Side-chain swaps in a minibinder against a Mucilaginibacter YEATS family protein

The target was a YEATS family protein, possibly a single domain of it, from an unclassified Mucilaginibacter.

Target sequence: MKIVSILFLLLLTLPECWGQSQPGHFDNEYKEYSTNRTDYKSWKVFVIGNPQFIKSIKQIDYTLDGTYGQQHIVVINNGDNPFFTMCNKGWGEIYIKIRISYNNGLADTFESYRVDLTSPNKRNVNLICNDR

Starting binder, a helical protein of 86 residues: MKFKDLSEKEQQRLAEKNVLELLNTPPSERVKVFLEMVRRYKDVDLVEEVMKVYLRMTGHKGFSNAQIREMAREQMKMLEEEEARQ

The two are predicted to dock like this:
């Protein structure tokens, strides 16, 4: 059946779908951390947006709240991680404070991101993360 | 080398490189660039991951993981049929 593949090819010709309700500059995926505990998740957060925006980023500082030990994770623009992916684990309500620093000295921007560990469309059983 | 034989870091890097190339391509040329990637690598697992990342990066939602896997499998069948005609 080739109908589904043709649909993807048609989607390649369409403009990006960010015009009406863009969720900001971040998205996430998750999977169950182990087969024994379905509420504890492995997850990753990453940048979404056009390539010019992504290339303008010097680094991203991710700060998890104090419930998770006040983790502060810095991802720099060095070519190895072009979408600034940060992997972590947890359960329940997870909020990330985000600082985006730009090349050329533009002012930093700040966002807050709520990690979605429940929606089926963010679940990825084949989630790929670095081993750290 | 098969995509699944790469480390997770290498898998992420290769998939993201190909998605970034598509995003840097005008929409009118993306089918050509995508099909060139399919012919170059001939790897259903890479194609599936590129499709996943592309759809998420571009905001085209509503596709299950099973649907994306089927899209990748169908694309590989189309490549095989095309090559058999040559």
């Amino acid at each position: 059946m080739k109908i589904v593949s043709i649909l993807f090819l048609l989607l390649l010709t369409l403009p990006e779908c960010w015009g009406q309700s863009q969720p900001g500059h971040f998205d996430n995926e998750y999977k169950e951390y182990s087969t024994n505990r379905t509420d504890y998740k492995s997850w990753k957060v990453f940048v979404i947006g056009n390539p010019q925006f992504i290339k303008s980023i010097k680094q991203i500082d991710y700060t998890l709240d104090g419930t998770y030990g006040q983790q502060h994770i810095v991802v720099i623009n060095n070519g190895d991680n072009p979408f600034f992916t940060m992997c972590n684990k947890g359960w329940g309500e997870i909020y990330i404070k985000i600082r985006i620093s730009y090349n050329n000295g533009l002012a930093d921007t700040f966002e807050s991101y709520r990690v979605d560990l429940t929606s089926p469309n963010k679940r990825n059983v084949n989630l790929i993360c670095n081993d750290r | 080398m098969k995509f699944k034989d790469l480390s997770e870091k290498e898998q992420q890097r290769l998939a993201e490189k190909n998605v970034l190339e598509l995003l840097n391509t005008p929409p009118s040329e993306r089918v050509k660039v995508f099909l060139e990637m399919v012919r170059r690598y001939k790897d259903v697992d890479l194609v599936e991951e590129v499709m996943k990342v592309y759809l998420r990066m571009t905001g085209h939602k509503g596709f299950s993981n099973a649907q994306i896997r089927e899209m990748a499998r169908e694309q590989m069948k189309m490549l095989e049929e095309e090559e058999a005609r040559q």

The site on the target included a hydrophobic N-terminal helix bearing Phe8 and Leu12, strands carrying Glu29 and Phe46, a loop around Asp80 and Phe83, and the C-terminal stretch around Ile128. All structures, and the effect of every swap, were computed rather than measured. Each candidate was compared with the parent sequence, the best design up to that point.

1. Asn24→Trp left predicted affinity essentially unchanged. In the binder's first helix, Asn24 had only grazed target Pro51 and Lys55. The indole rested against both, but the added coverage brought no evident benefit, and the swap was not kept.

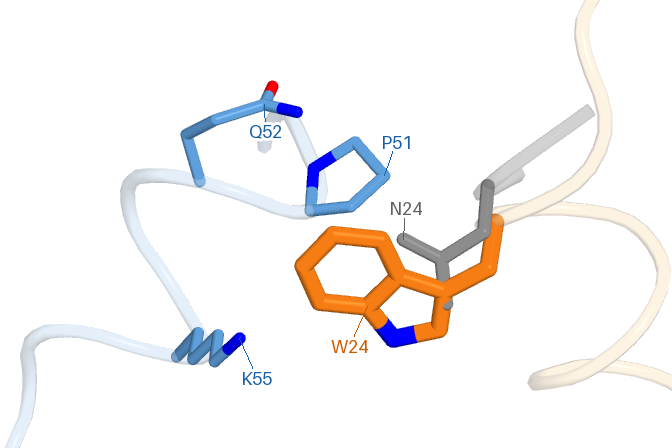
Asn24→Trp beside target Pro51, Gln52 and Lys55, with the old side chain gray, the new one orange and target residues blue. Each close-up shows one of several predicted models, with close polar atoms joined by dashes; a bond that most other predictions lack is treated as absent in the text.

2. Lys52→Arg was expected to enhance affinity. The third-helix lysine had hydrogen-bonded to target Asn124, whereas arginine merely brushed Asn124 and Asn126. Binder Pro27 picked up target Leu14, but backbone bonds elsewhere disappeared, so the contacts offered no clear explanation. This candidate became the parent sequence.

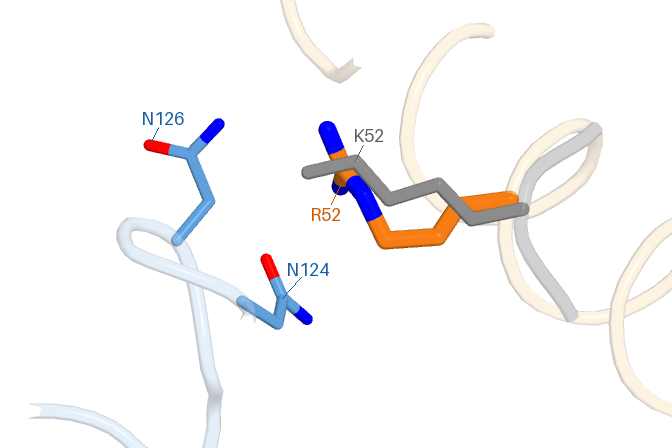
Lys52→Arg with target Asn124 and Asn126.

3. Met51→Leu was predicted to diminish binding sharply. Both side chains lay against target Phe8 from the third helix, although binder Leu20 and Pro27 lost hydrophobic contacts elsewhere. Branched leucine may have fitted less well than a flexible, unbranched chain, and Met51 stayed.

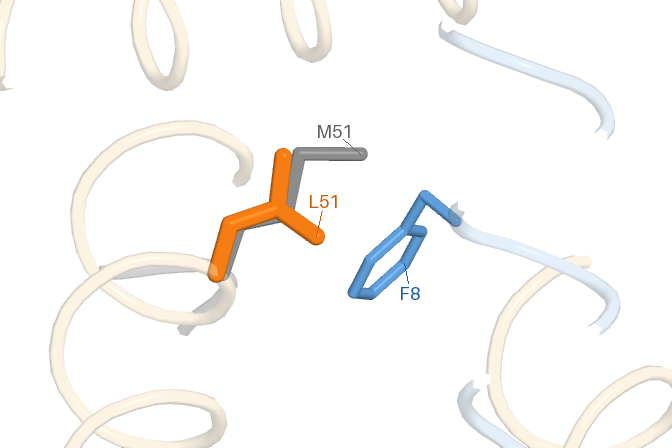
Met51→Leu with target Phe8.

4. With Tyr54→Val, predicted affinity decreased. The third-helix tyrosine had covered target Phe8 and Leu12. Valine touched Phe8 and Trp18 but gave up Leu12, and binder Arg30 lost its salt bridge to target Glu16. A small side chain probably could not replace the ring's broad surface, so tyrosine was retained.

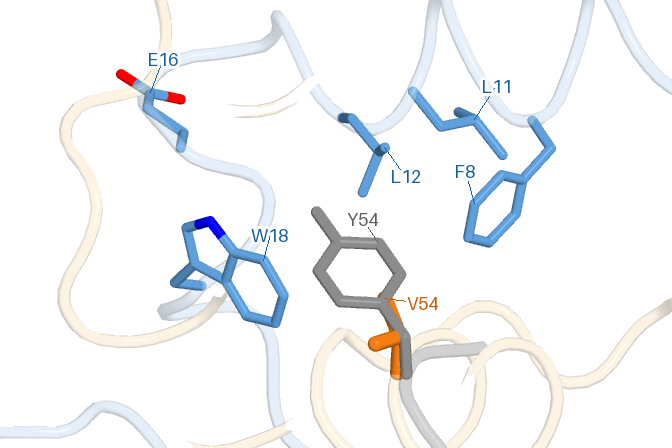
Tyr54→Val among target Phe8, Leu12 and Trp18.

5. Phe3→Met + Leu23→Ile was expected to be a much weaker binder. Phe3, in the binder's N-terminal loop, had leaned on target Ile128, while methionine found no stable partner. In the first helix, Ile23 kept leucine's contact with target Phe83 and added Trp18 and Pro51. Losing the aromatic contact may have mattered, but the swaps were not tested separately, and both were dropped.

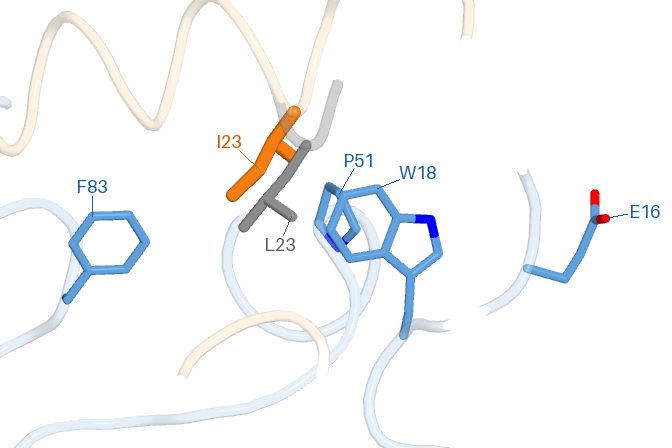
Leu23→Ile with target Trp18, Pro51 and Phe83.

6. Leu35→Lys made no appreciable difference to predicted binding. Leu35, in the second helix, had no lasting contact with the target. Lysine reached target Leu9, presumably through its aliphatic stem, suggesting a tolerant position at the rim. The parent sequence stood.

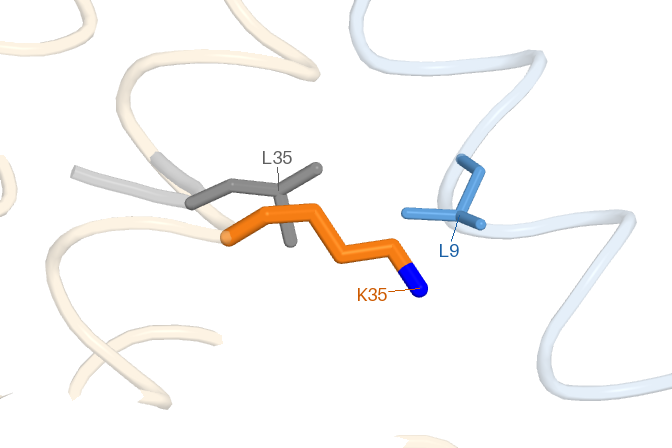
Leu35→Lys near target Leu9.

7. Val19→Leu was expected to reduce affinity. Either residue met target Phe83 from the first helix, but with leucine, binder Glu8 and Lys9 let go of target Ile128 and Asn130. The extra bulk may have nudged the helix out of position, and valine remained.

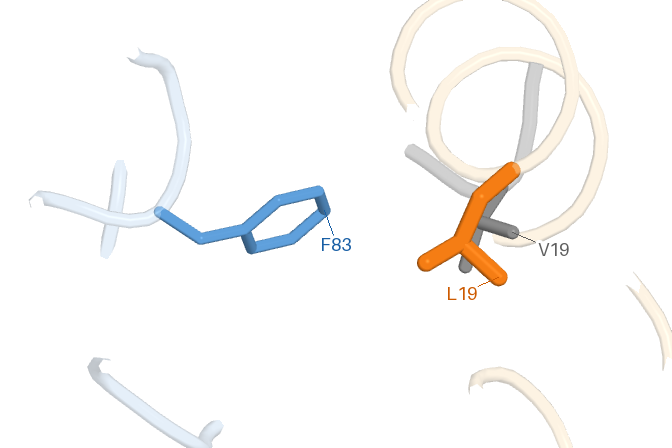
Val19→Leu against target Phe83.

8. For Arg13→Glu + Arg52→Lys, predicted affinity fell steeply. Arg13, in the first helix, had formed a salt bridge with target Asp80, and Arg52 had skimmed target Asn124 and Asn126. The candidate could not be placed reliably on the target. Glutamate facing aspartate was a plausible cause, though the pair also undid the earlier gain at position 52. Neither swap survived.

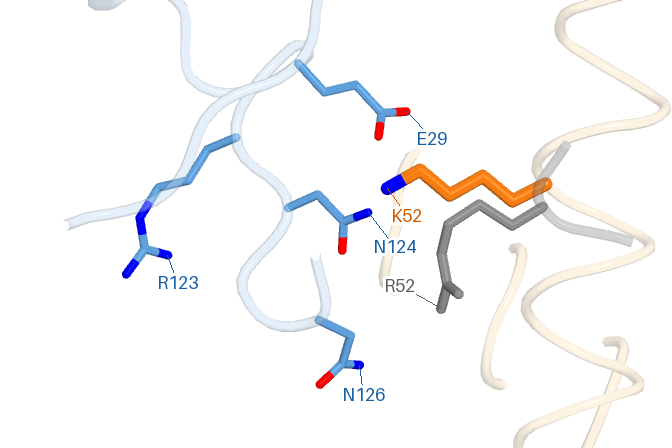
Arg52→Lys with target Glu29, Asn124 and Asn126.

9. Tyr54→Arg was predicted to diminish binding greatly. No trustworthy bound arrangement emerged, and the swap was discarded. A charge in place of the ring that covered target Phe8 and Leu12 probably suited that greasy surface poorly, and together with the valine result this pointed to a need for aromatic bulk.

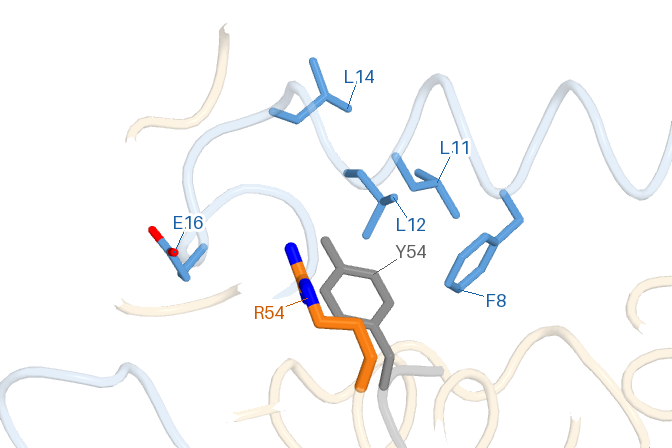
Tyr54→Arg by target Phe8, Leu11 and Leu12.

10. Gln11→Arg + Arg52→Ile was expected to reduce affinity severely. Gln11 had rested on target Ile128 from the first helix, and Arg52 had sat near the target's asparagines. The model gave no dependable placement, so charge beside isoleucine could not be distinguished from a hydrophobe beside polar groups as the cause. Both swaps were set aside.

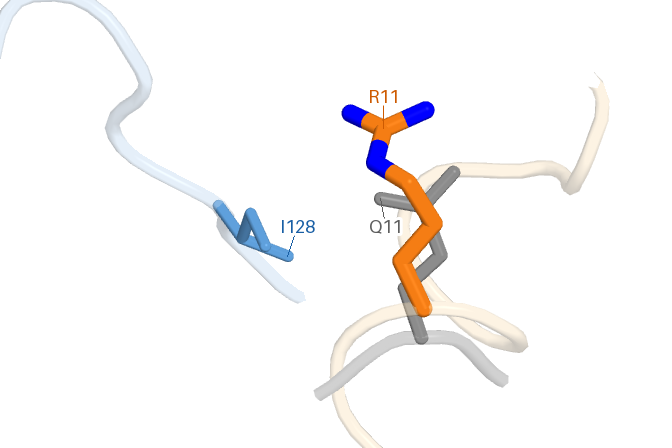
Gln11→Arg near target Ile128.

11. Leu20→Met was predicted to boost binding. From the first helix, leucine had contacted target Phe83; methionine kept this and extended to target Ile54 and Pro82. Its longer, flexible chain apparently filled this hydrophobic patch more fully. Met20 joined Arg52 in the parent sequence.

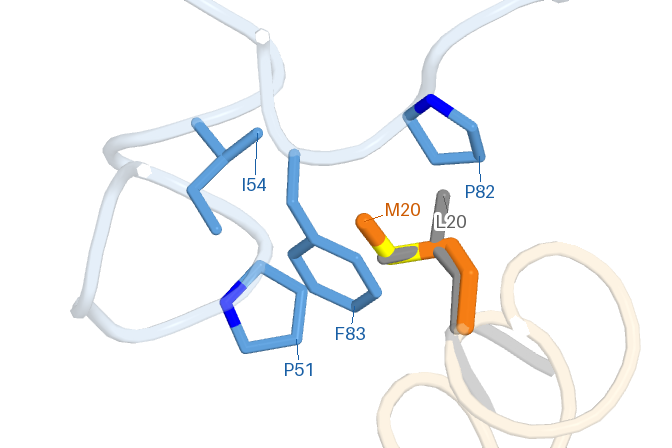
Leu20→Met with target Ile54, Pro82 and Phe83.

12. His60→Arg was expected to be a weaker binder. In the loop after the third helix, arginine preserved histidine's contact with target Leu11, added Cys17 and bonded to the Pro15 backbone. However, binder Glu74 lost its bonds to the backbone of target Val4 and Ser5. Those losses may have outweighed the local gains, and histidine stayed.

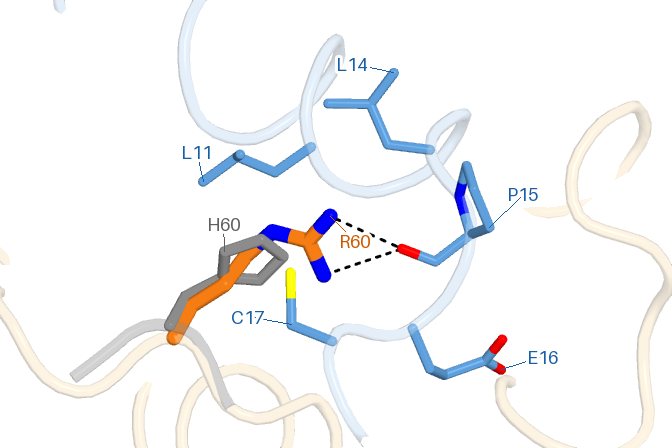
His60→Arg with target Leu11, Pro15 and Cys17.

13. After Arg13→Gln, predicted affinity held about level. Glutamine still lay against target Asp80 but could not form the salt bridge, which binder Lys17 took over from one helical turn away. That substitution probably cushioned the loss of charge. The parent sequence kept Arg13.

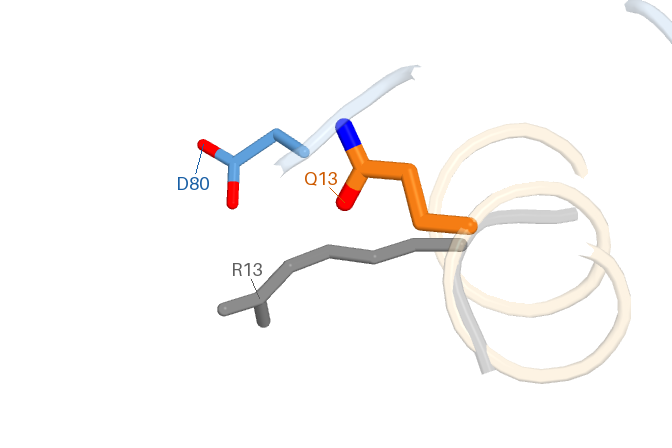
Arg13→Gln beside target Asp80.

14. With Asn24→Ser + Met51→Gln, predicted affinity increased. Asn24 had been only just within reach of target Pro51, whereas serine hydrogen-bonded to target Lys55, which binder Met20 now touched too. Gln51, unbranched like methionine, maintained the contact with target Phe8. The gain could not be assigned to either swap alone, and both entered the parent sequence.

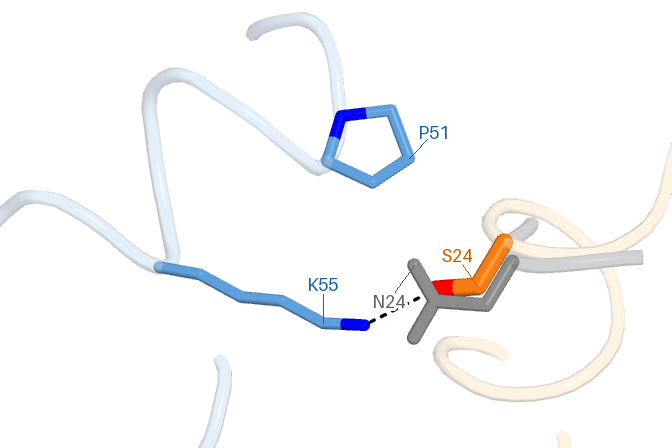
Asn24→Ser with target Pro51 and Lys55.

15. Glu74→Met was predicted to diminish binding substantially. From the fourth helix, glutamate had lain against target Lys2 and Val4 and hydrogen-bonded to both the backbone and side chain of Ser5. Methionine touched Val4 and Ser5 without those bonds. Losing this polar anchor may have contributed, despite new polar contacts from binder Arg56. The swap was rejected.

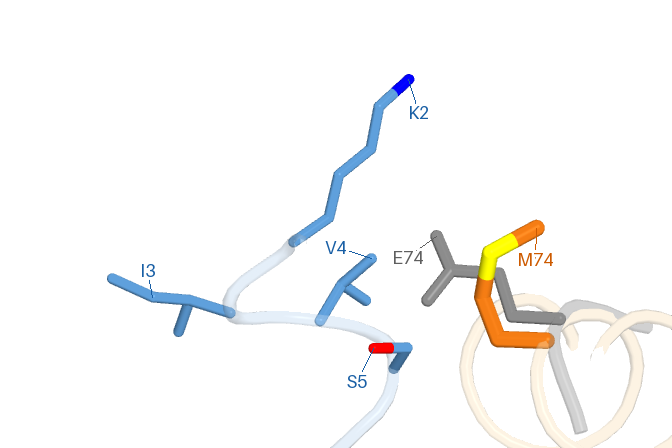
Glu74→Met along target Lys2, Val4 and Ser5.

16. Thr58→Ser + Glu74→Tyr was expected to bind about as well as the parent sequence. At the end of the third helix, Ser58 traded threonine's contact with target Glu16 for a main-chain bond to target Cys17. Tyr74 lay on target Ser5 and Ile6 without glutamate's hydrogen bonds. Those bonds were therefore dispensable in this context, perhaps because the ring or Ser58 compensated. Neither swap was adopted.

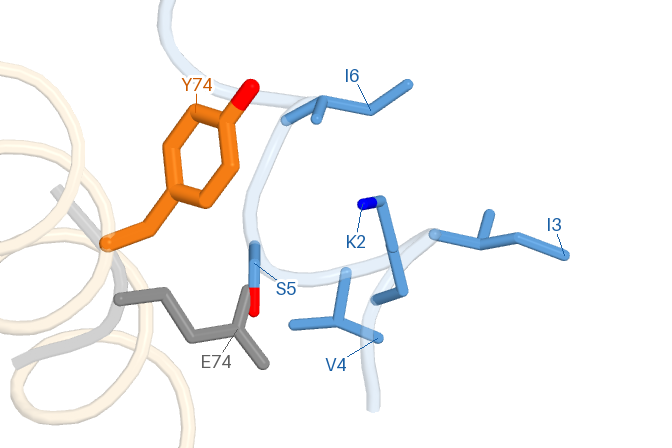
Glu74→Tyr along target Val4, Ser5 and Ile6.

17. Glu16→Tyr + Arg56→Trp was expected to reduce affinity markedly. In the first helix, Tyr16 still met target Pro82 and Phe83 but lacked glutamate's hydrogen bond to Thr85. In the third, Trp56 hydrogen-bonded to target Glu29 but surrendered arginine's salt bridge and its contact with target Phe46. Either loss could have been responsible, and the pair was abandoned.

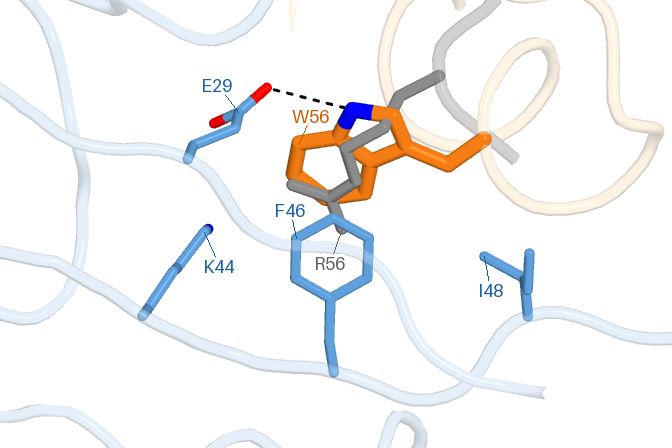
Arg56→Trp with target Glu29, Lys44 and Phe46.

18. Glu16→Arg was expected to be a far weaker binder. Glutamate had fitted against target Pro82 and Phe83 while bonding to Thr85, and with arginine no reliable complex was obtained. The spot probably favored a smaller, acidic hydrogen-bond acceptor, so Glu16 was retained.

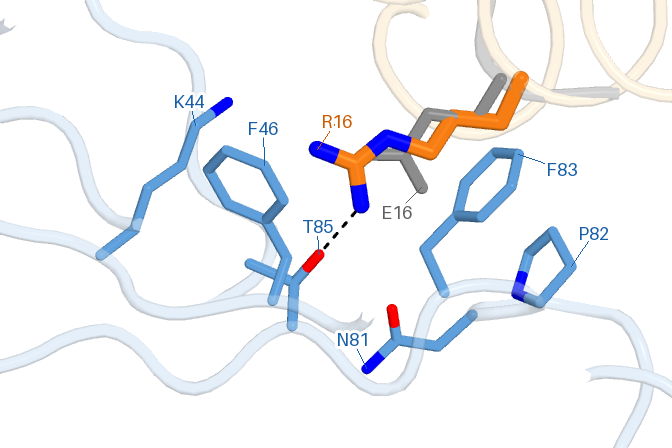
Glu16→Arg near target Pro82, Phe83 and Thr85.

The best design was candidate 14, carrying Leu20→Met + Asn24→Ser + Met51→Gln + Lys52→Arg. It was predicted to bind far more strongly than the starting design, with a confidently modelled interface.

Final sequence: MKFKDLSEKEQQRLAEKNVMELLSTPPSERVKVFLEMVRRYKDVDLVEEVQRVYLRMTGHKGFSNAQIREMAREQMKMLEEEEARQ

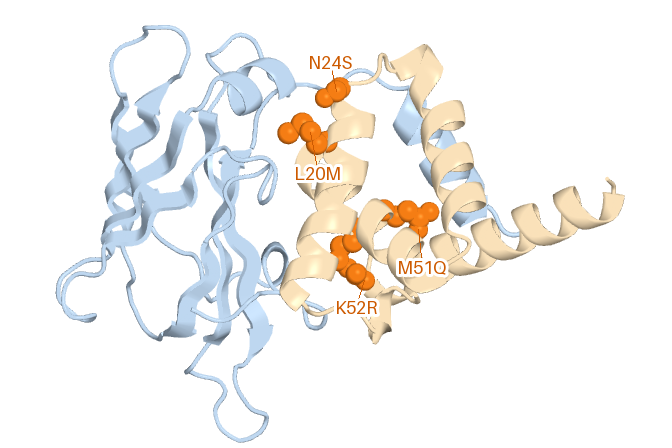
The final complex, with the target pale blue, the binder pale orange and side chains that differ from the start as orange spheres.

Overall, the predictions favored close-fitting coverage of two hydrophobic surfaces. The target's Phe8 and Leu12 were best served by aromatic Tyr54 on the binder, alongside the untested Phe34 and Leu55, with an unbranched side chain at position 51. Around target Phe83, the preference was for compact Val19 and long, flexible Met20.

Among polar binder positions, the predictions favored Glu16 by target Thr85 and arginine at 52. They were also consistent with keeping Arg56 by target Glu29, Ser24 by target Lys55 and a positive charge near target Asp80, although paired swaps or compensation blurred that evidence. Position 74 accepted glutamate, or tyrosine in company with Ser58, but not methionine. The swaps to avoid on predicted affinity were leucine at 19 or 51, valine or arginine at 54, and arginine at 16 or 60, while extra rim contacts from Trp24 or Lys35 offered no computed advantage.